# Reshaping a minibinder's interface with an HNHc domain protein

The target is an HNHc domain containing protein, or possibly one domain of it: MRKREKEYLSKVADIGCIICYRLGYAGTPAEIHHIRGLGLGMGVRNSHDNVIPLCPEHHRGTSAGYHGMGRKAWEKKHETTEQQLLEQVKEMLNDEEIESS

The starting design is an 86-residue minibinder: NRILEELKREIIALIRPYEEKYGLDVDKLDRQLSYARKYGDPMSIYRRYRRYARYFVKTSPFSPEDREYVLRELRKIFKKYKRRLQ

This is the structural model for those sequences.
Amino acid sequence: MRKREKEYLSKVADIGCIICYRLGYAGTPAEIHHIRGLGLGMGVRNSHDNVIPLCPEHHRGTSAGYHGMGRKAWEKKHETTEQQLLEQVKEMLNDEEIESS
Amino acid sequence: NRILEELKREIIALIRPYEEKYGLDVDKLDRQLSYARKYGDPMSIYRRYRRYARYFVKTSPFSPEDREYVLRELRKIFKKYKRRLQ
Repeated sequence: MRKREKEYLSKVADIGCIICYRLGYAGTPAEIHHIRGLGLGMGVRNSHDNVIPLCPEHHRGTSAGYHGMGRKAWEKKHETTEQQLLEQVKEMLNDEEIESS
Repeated sequence: NRILEELKREIIALIRPYEEKYGLDVDKLDRQLSYARKYGDPMSIYRRYRRYARYFVKTSPFSPEDREYVLRELRKIFKKYKRRLQ
């Protein structure tokens, strides 16, 4: 993996769980989730930029997690989509870059 | 870390005057900032504070004028404390 790609994933993970943010919680340690809702086929990895940060509960948990519930149930439960969350992550990173300049 | 505690207190002092006007839960903001410093080095915690505080203000039902003012003052606060942490 290229240095730039590792740095981007680290920045995304440092945000913390994006679902927890929507619930009003900050800093929940997060894993990298590669978005599936862009129509990419099984076995095709999307780019490293198509990632969102999810804590283990919201990523892999049976009652609230993406892999535990499946995309459609997960998006219904959390009242959002993977694409909306990706846009939010990119906005937050852009805001961070502007604020640190 | 005392610098980070002072930073948190300044963030809260900036936002609390708007609590009743906009129905904000500033006590929750205070608790979440305290929780956000459980791990990481001071600059990581500083960035986490800035990220969450800005998110809180941007997603709260401020008027556009009050939001712009609060974000501007928040930037001044964070710049002041960045120098003390470095």

In the starting complex, binder helix 2 and the loop after it lie along the target loop running from Gly24 to Pro29. Binder helix 3 covers a hydrophobic patch formed by the target's Ile15, Tyr21 and Met92. Basic side chains on helices 3 and 4 reach an acidic stretch of the target that includes Asp95, Glu96 and Glu99.

Nothing here has been measured: structures and effects on binding alike are computed predictions.

Each mutant is compared with its parent, the best design up to that point. Substitutions are always in the binder, and residues in three-letter form belong to the target unless marked as the binder's.

## The target loop and the hydrophobic patch

The first mutant changes tyrosine 39 to arginine, and arginines 47 and 50 to glutamate. In the parent, the tyrosine rests on Pro29, arginine 47 grazes Glu96, and arginine 50 forms a salt bridge with it. The mutant ranks far worse and cannot be placed reliably on the target. Turning positive charges negative beside an acidic surface probably creates repulsion.

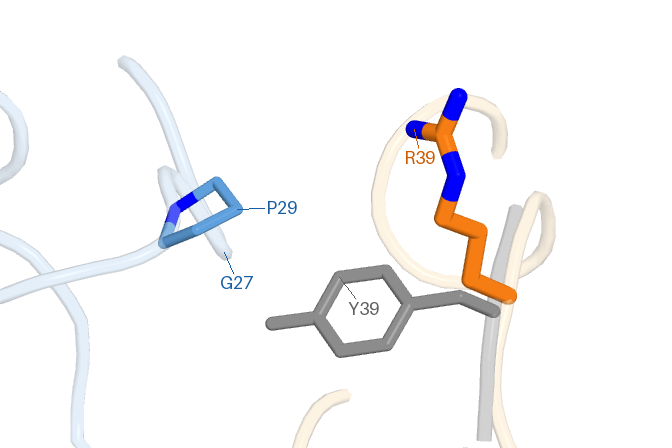
Tyrosine 39 to arginine, laid onto the parent's pose near Gly27 and Pro29, with the old side chain gray, the new one orange and target residues blue. Here and below, any dashes link polar atoms that lie close in one sampled model; only those that persist from model to model count as bonds in the text.

Next, tyrosines 39 and 52 both become phenylalanine. The former touches Pro29, while the latter, on helix 3, lies against Tyr21 and Ala26 and hydrogen-bonds to the Gly24 backbone. This mutant is predicted to bind more tightly and becomes the parent. Binder Phe39 spreads across Gly27, Thr28 and Pro29, and binder Phe52 gives up Gly24 but reaches Ile15. Without their hydroxyls the rings may settle more snugly, though neither substitution is tested alone.

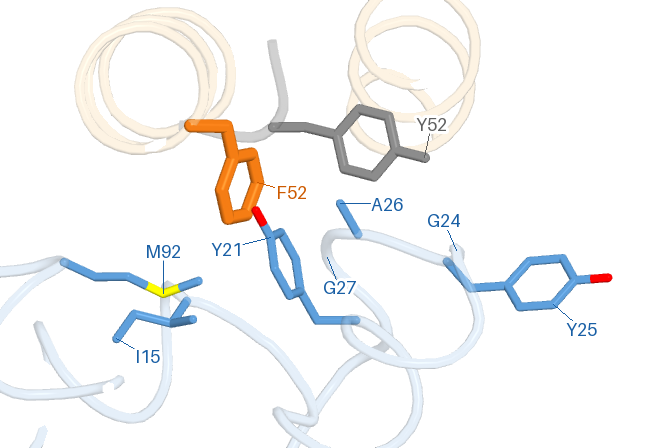
Tyrosine 52 to phenylalanine, with target Ile15, Tyr21, Gly24 and Ala26.

Alanine 36 to aspartate is paired with arginine 48 to lysine. The alanine shares a backbone-to-backbone hydrogen bond with Ala26, and the arginine holds both the side chain and backbone of Asp14. The pair scores far below the parent, with no dependable binding pose. Aspartate may crowd a close backbone contact, and lysine keeps the charge but lacks arginine's broad array of hydrogen-bond donors.

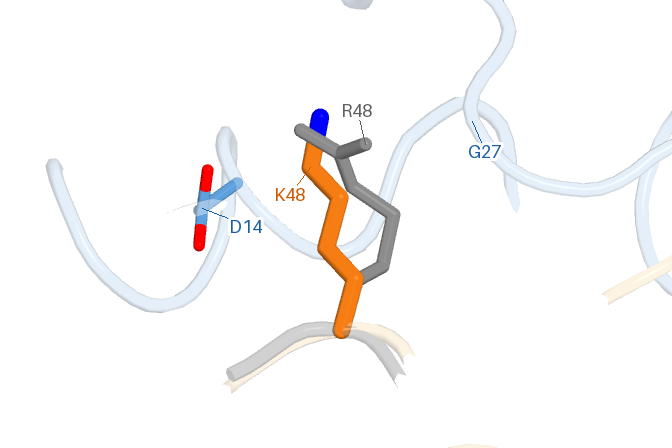
Arginine 48 to lysine, with target Asp14 and Gly27.

Along helix 3, another mutant takes serine 44 to arginine, tyrosine 55 to phenylalanine and lysine 58 to arginine. The serine brushes Asp14, the tyrosine sits on Tyr21, Glu91 and Met92 while hydrogen-bonding to Gln88, and the lysine pairs with Glu91. Together the substitutions are predicted to diminish binding. Binder Arg44 hardly reaches Asp14, and binder Arg58 adds a salt bridge to Asp95. The phenylalanine keeps its packing but loses the Gln88 bond, which is one possible cost.

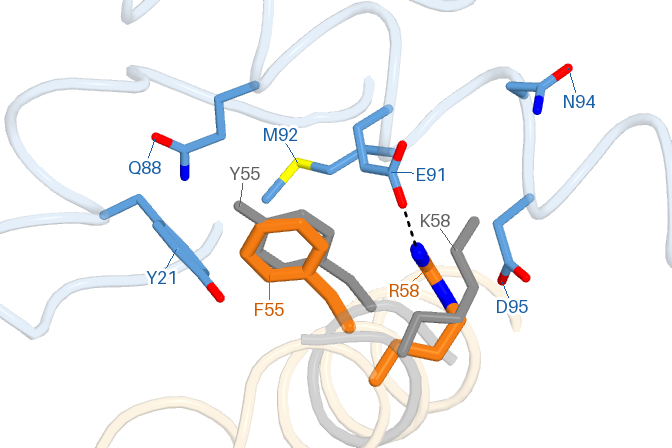
Tyrosine 55 to phenylalanine and lysine 58 to arginine, with target Tyr21, Gln88, Glu91 and Asp95.

Tyrosine 35 to tryptophan comes with phenylalanine 39 to valine. The tyrosine covers Tyr25 and Ala26 and bonds to Thr28, and the phenylalanine spans Gly27 to Pro29. The result ranks much worse. Tryptophan preserves the tyrosine's contacts, but valine has no lasting hold on the target, suggesting that it is too short to cover the loop.

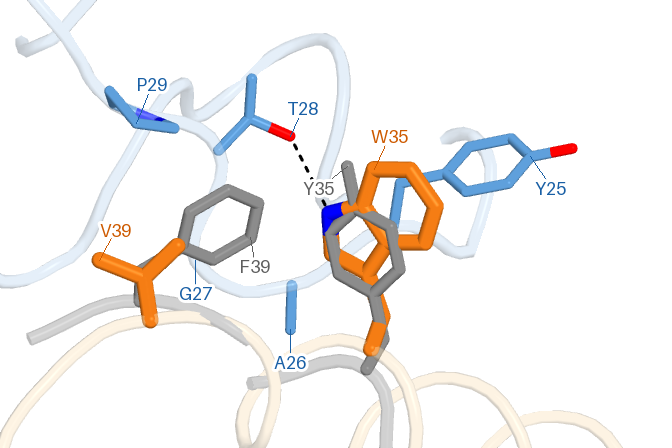
Tyrosine 35 to tryptophan and phenylalanine 39 to valine, along target Tyr25 to Pro29.

Glutamine 32, which lies on Tyr21 and Ala26, changes to leucine, while arginine 48, a partner of Asp14, changes to tryptophan. Binding is predicted to be greatly impaired, and no convincing pose emerges. Tryptophan cannot form a salt bridge and may be too bulky here, although the leucine could share the blame.

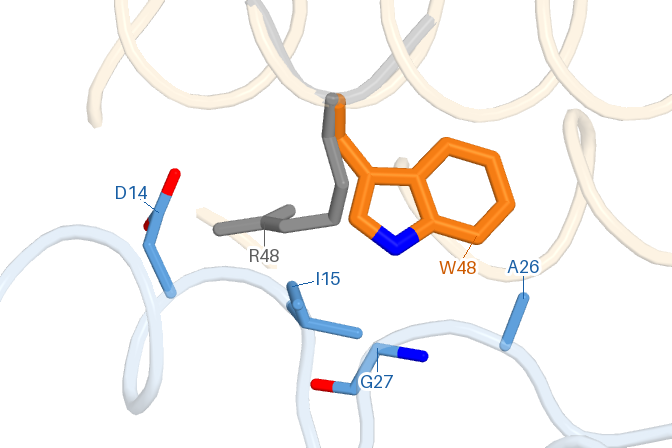
Arginine 48 to tryptophan, laid onto the parent's pose near target Asp14, Ile15, Ala26 and Gly27.

A broader change to helix 3 takes arginine 47 to aspartate, arginine 48 to lysine, phenylalanine 52 to proline and lysine 58 to arginine. In that order, the old residues skim Asp14, pair with Asp14, fill the hydrophobic patch and pair with Glu91. The mutant scores far below its parent. Binder Lys48 touches Gly27 instead of Asp14, and the proline retains only Tyr21, while binder Arg58 still pairs with Glu91. Proline probably also disturbs the helix, since it has no backbone amide hydrogen.

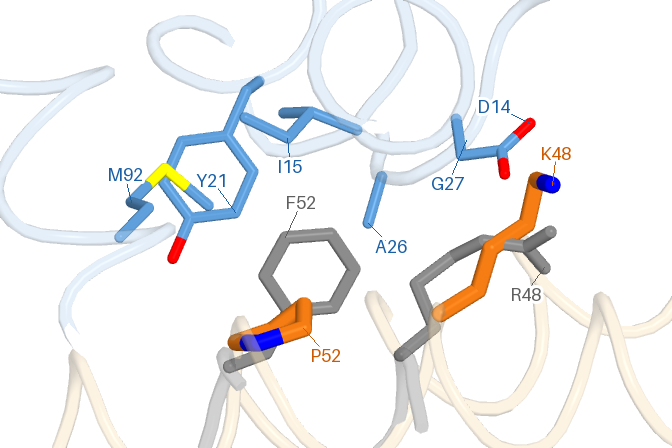
Phenylalanine 52 to proline and arginine 48 to lysine, with target Asp14, Ile15, Tyr21 and Gly27.

The next mutant converts glutamine 32 to valine, tyrosine 35 to glutamine, phenylalanine 39 to alanine and methionine 43 to glutamate. The first three line the target from Tyr21 to Pro29, whereas the methionine has no regular partner. It is predicted to bind much more weakly. Of the new residues only the valine keeps a steady contact, with Gly24. The binder shifts and loses its backbone pairing with Ala26, probably because the smaller side chains no longer brace the loop.

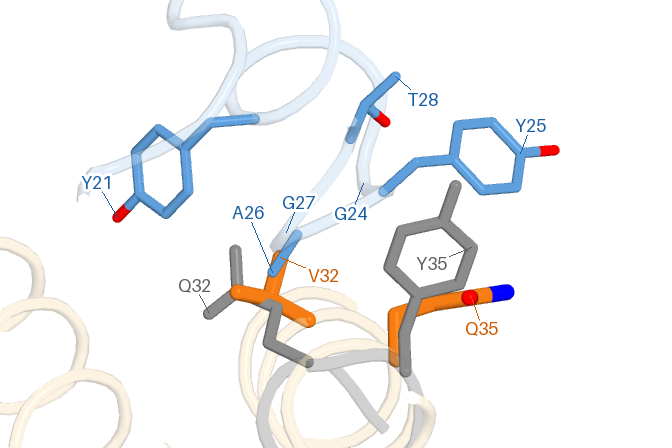
Glutamine 32 to valine and tyrosine 35 to glutamine, with target Tyr21 and Gly24 to Thr28.

Tyrosine 35 to histidine, phenylalanine 52 to tyrosine and phenylalanine 78 to leucine are tried together. Position 35 touches Tyr25, Ala26 and Thr28, position 52 touches Ile15, Tyr21 and Ala26, and position 78, on helix 4, has no stable contact. This combination scores above the parent and replaces it. Binder His35 hydrogen-bonds to the backbones of Tyr25 and Ala26. The restored binder Tyr52 now bonds to the backbones of Ile15 and Gly27, rather than Gly24 as at the start, and reaches Met92. Rings that both pack and satisfy backbone polar groups plausibly help, though the credit cannot be divided.

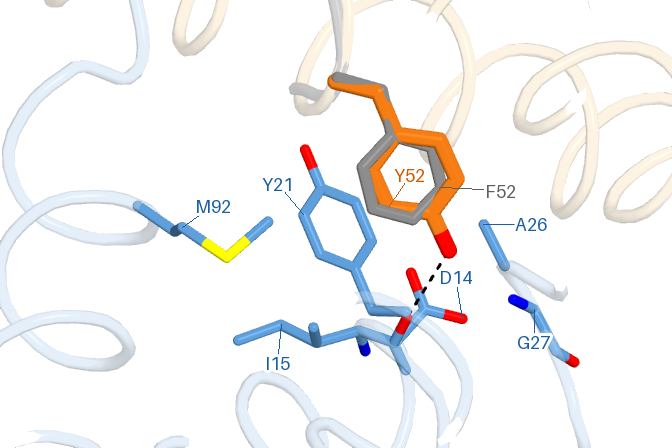
Phenylalanine 52 to tyrosine, with target Ile15, Tyr21, Gly27 and Met92.

## The central contacts and their acidic flanks

In this parent, serine 44 changes to methionine and tyrosine 52 to tryptophan. The serine only skims Asp14, while the tyrosine links the Ile15 and Gly27 backbones. The mutant ranks far worse, and its position on the target is uncertain. The larger ring probably fits poorly, and it has no hydroxyl to reproduce those bonds.

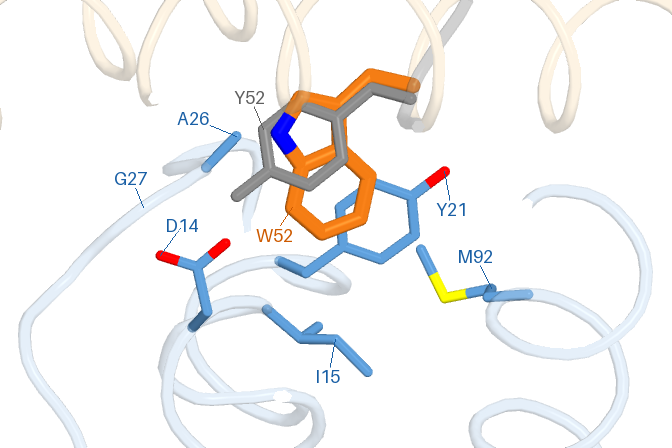
Tyrosine 52 to tryptophan, with target Ile15, Tyr21, Ala26 and Gly27.

Another set takes lysine 28 to glutamine, arginines 31 and 48 to leucine, and tyrosine 55 to asparagine. The lysine bonds to the Arg22 backbone, arginine 31 grazes Gly24, arginine 48 pairs with Asp14, and the tyrosine lies on Gln88, Glu91 and Met92. These substitutions are predicted to diminish binding sharply, leaving no trustworthy pose. Removing a salt bridge and an aromatic contact at once is a likely cause.

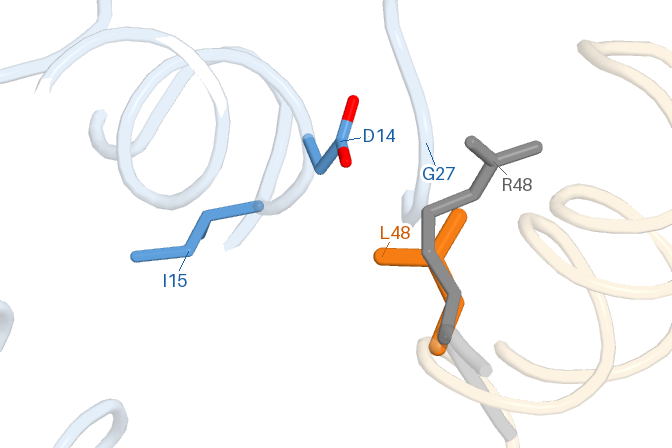
Arginine 48 to leucine, with target Asp14, Ile15 and Gly27.

Arginine 47 to lysine, arginine 54 to glutamine and lysine 58 to glutamate alter the charge of helix 3. Beforehand, position 47 brushes Asp14, position 54 pairs with Glu97 and bonds to the Asp95 backbone, and position 58 rests on Asp95. The mutant scores far below the parent. The glutamine keeps the backbone bond, but binder Glu58 puts a negative charge beside Asp95, and binder Arg48 and Arg51 lose their salt bridges to Asp14. Repulsion and lost charge pairing probably both contribute.

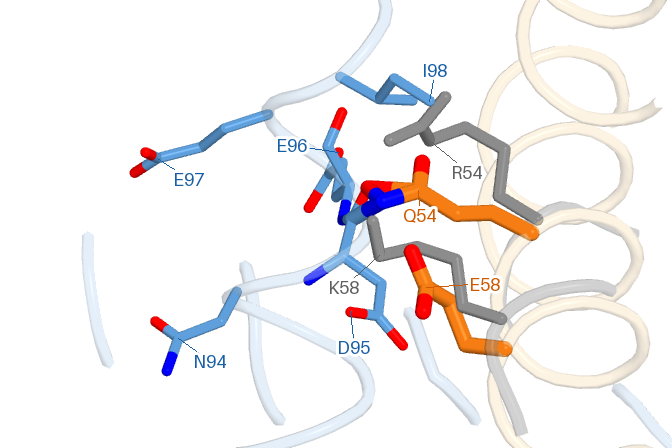
Arginine 54 to glutamine and lysine 58 to glutamate, along target Asn94 to Ile98.

Glutamine 32 to valine returns, now with serine 34 to glutamate and arginine 48 to histidine. The glutamine bonds to the Tyr21 backbone, the serine has no steady partner, and the arginine pairs with Asp14. The mutant is predicted to bind far more weakly. Valine touches only Gly24 and the new histidine only Gly27, while binder His35 loses its bonds to the loop backbone. The shorter side chains seem unable to sustain the polar network.

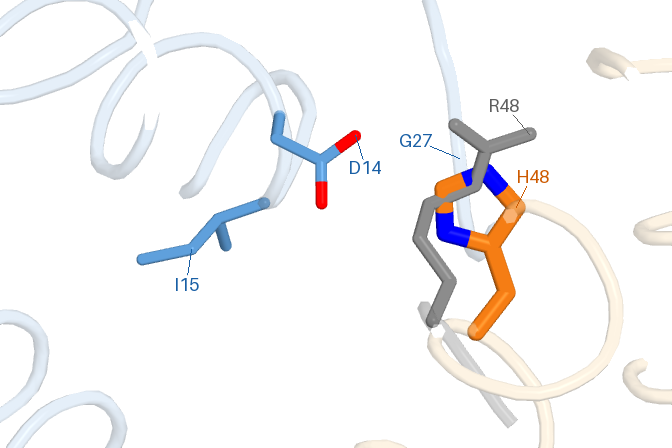
Arginine 48 to histidine, with target Asp14, Ile15 and Gly27.

Next come glutamine 32 to tryptophan, arginine 54 to lysine, tyrosine 55 to threonine and lysine 58 to histidine. The glutamine nestles among Tyr21, Gly24 and Ala26, and the others line the target helix from Gln88 to Glu97. This mutant ranks much worse and finds no reliable placement. Crowding at the loop and reduced contact along the helix are both plausible reasons.

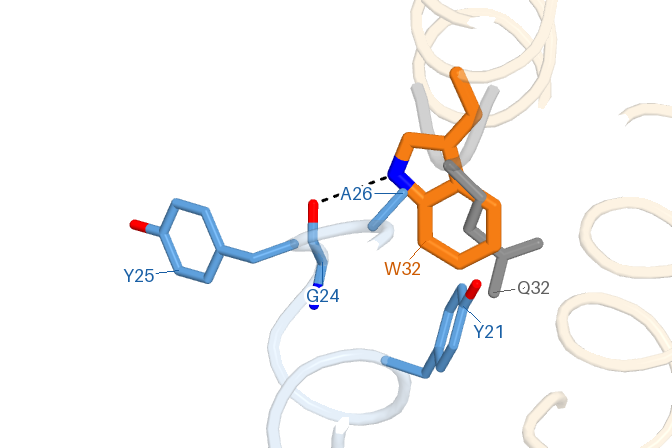
Glutamine 32 to tryptophan, with target Tyr21, Gly24, Tyr25 and Ala26.

Arginine 31 to histidine accompanies tyrosine 52 to arginine and arginine 75 to isoleucine. In the parent, these positions respectively skim Gly24, occupy the hydrophobic patch and pair with Glu97. The set is predicted to impair binding severely, and the pose becomes uncertain. A charge at position 52 is probably costly to bury, and isoleucine cannot replace a salt bridge.

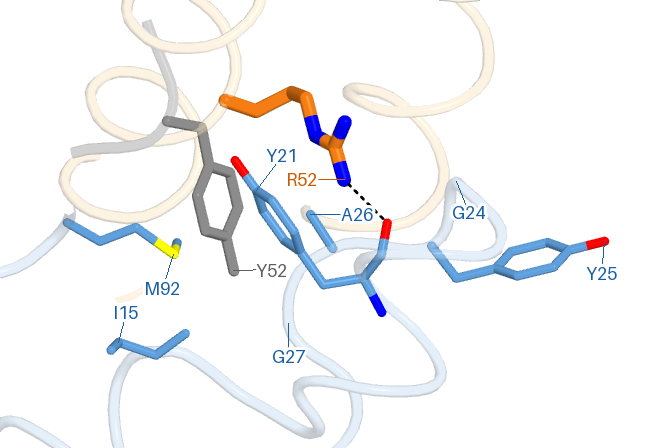
Tyrosine 52 to arginine, with target Ile15, Tyr21, Ala26 and Met92.

A further mutant changes glutamine 32 to asparagine, tyrosine 52 to leucine, and both tyrosine 55 and arginine 75 to valine. The glutamine bonds to the Tyr21 backbone, both tyrosines touch Met92, and the arginine pairs with Glu97. It scores below the parent. Asparagine finds backbone bonds at Tyr25 and Ala26, but leucine keeps only Tyr21 and Ala26, binder Val55 keeps only Met92, and binder Val75 disengages. The aliphatic side chains appear to preserve just part of what the rings provide.

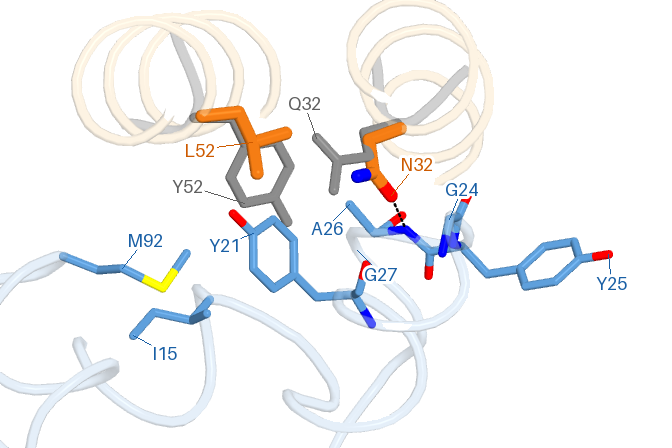
Glutamine 32 to asparagine and tyrosine 52 to leucine, with target Ile15, Tyr21, Tyr25 and Ala26.

Histidine 35, bonded to the Tyr25 and Ala26 backbones, reverts to tyrosine, and phenylalanine 39, spread over Gly27 to Pro29, becomes isoleucine. The pair ranks far worse. Tyrosine exchanges the backbone bonds for a bond to Thr28, and isoleucine reaches only Pro29. As with valine and alanine earlier, position 39 seems to need a ring to cover the loop, though the reversion may also matter.

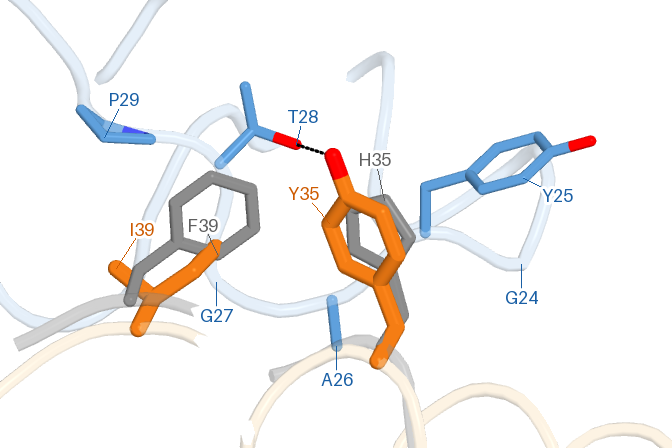
Histidine 35 to tyrosine and phenylalanine 39 to isoleucine, along target Gly24 to Pro29.

## The rim of the interface

The following mutant takes arginine 9 to asparagine, lysine 28 to leucine, serine 44 to arginine and lysine 58 to isoleucine. Position 9, on helix 1, has no lasting target contact, position 28 bonds to the Arg22 backbone, position 44 grazes Asp14, and position 58 rests on Asp95. The combination is predicted to boost binding and becomes the parent.

Binder Arg44 now forms a salt bridge with Asp14, taking over from binder Arg48 and Arg51. The isoleucine lies against Glu91, the leucine only brushes Arg22 to Gly24, and binder Tyr46 and Arg50 gain contact with Glu99. The benefit may come from this overall rearrangement. Arginine at position 44 hardly reached Asp14 in an earlier, lower-ranked mutant, so its value seems to depend on its surroundings.

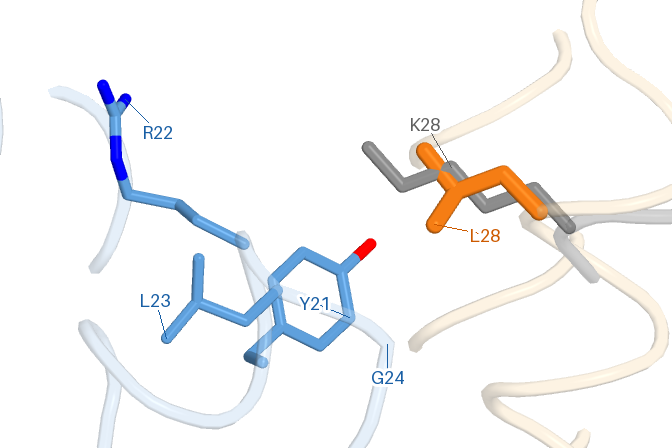
Lysine 28 to leucine, with target Tyr21, Arg22, Leu23 and Gly24.

Arginine 44 to histidine is combined with tyrosine 46 to valine, leucine 78 to lysine and lysine 79 to phenylalanine. The arginine pairs with Asp14, the tyrosine and lysine touch Glu99, and the leucine sits on Ile98. The mutant is predicted to bind more weakly. Histidine scarcely reaches Asp14, and the other new side chains lose steady contact. Binder Arg48 and Arg51 recover their salt bridges to Asp14, apparently too little to offset these losses and a looser hold on the target loop.

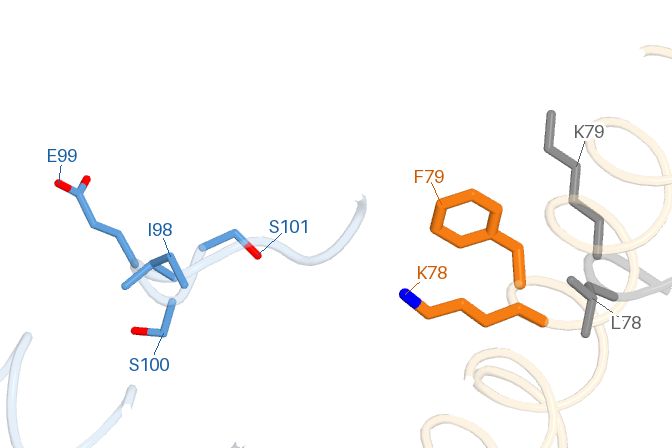
Lysine 79 to phenylalanine and leucine 78 to lysine, along target Ile98 to Ser101.

## The whole interface

The best design overall is the parent of that last mutant: NRILEELKNEIIALIRPYEEKYGLDVDLLDRQLSHARKFGDPMRIYRRYRRYARYFVITSPFSPEDREYVLRELRKILKKYKRRLQ

It ranks far better than the starting design, and its interface is predicted with confidence. The binder now carries Asn9, Leu28, His35, Phe39, Arg44, Ile58 and Leu78, while position 52 has returned to tyrosine.

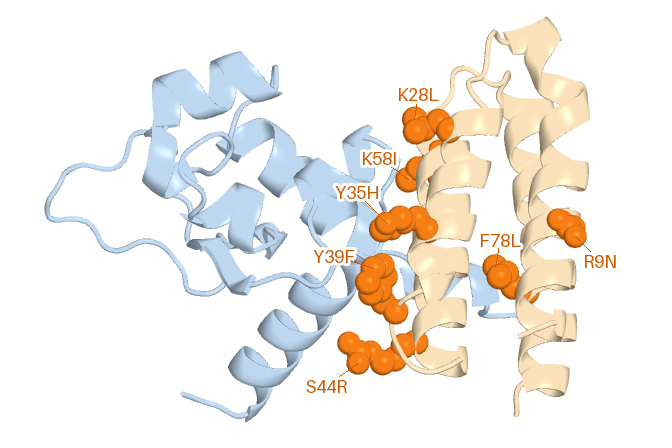
The final complex, with the target pale blue, the binder pale orange and side chains that differ from the start as orange spheres.

Because every mutant combines substitutions, preferences at single positions remain inferences. Along the target loop, the predictions favor backbone recognition: glutamine at binder position 32 and histidine at 35 for hydrogen bonds, a small alanine at 36 where the backbones meet, and phenylalanine at 39 to cover Gly27 to Pro29. At the hydrophobic patch they favor tyrosine at 52, where phenylalanine also serves, and tyrosine at 55.

Around this center, they favor positive charge facing the target's acids. Binder Arg44 and Arg48 hold Asp14, and every mutant that replaces the latter ranks far worse. Binder Arg50, Arg51, Arg54 and Lys82 pair with the acids from Glu91 to Glu99. Uncharged contacts complete the rim, with binder Tyr46 on Glu99, binder Ile58 on Glu91, and binder Leu74 and Leu78 on Ile98.

The predictions disfavor acidic side chains facing the acidic stretch, nonaromatic residues at 39, smaller replacements for the rings at 52 and 55, and proline, tryptophan or arginine at 52.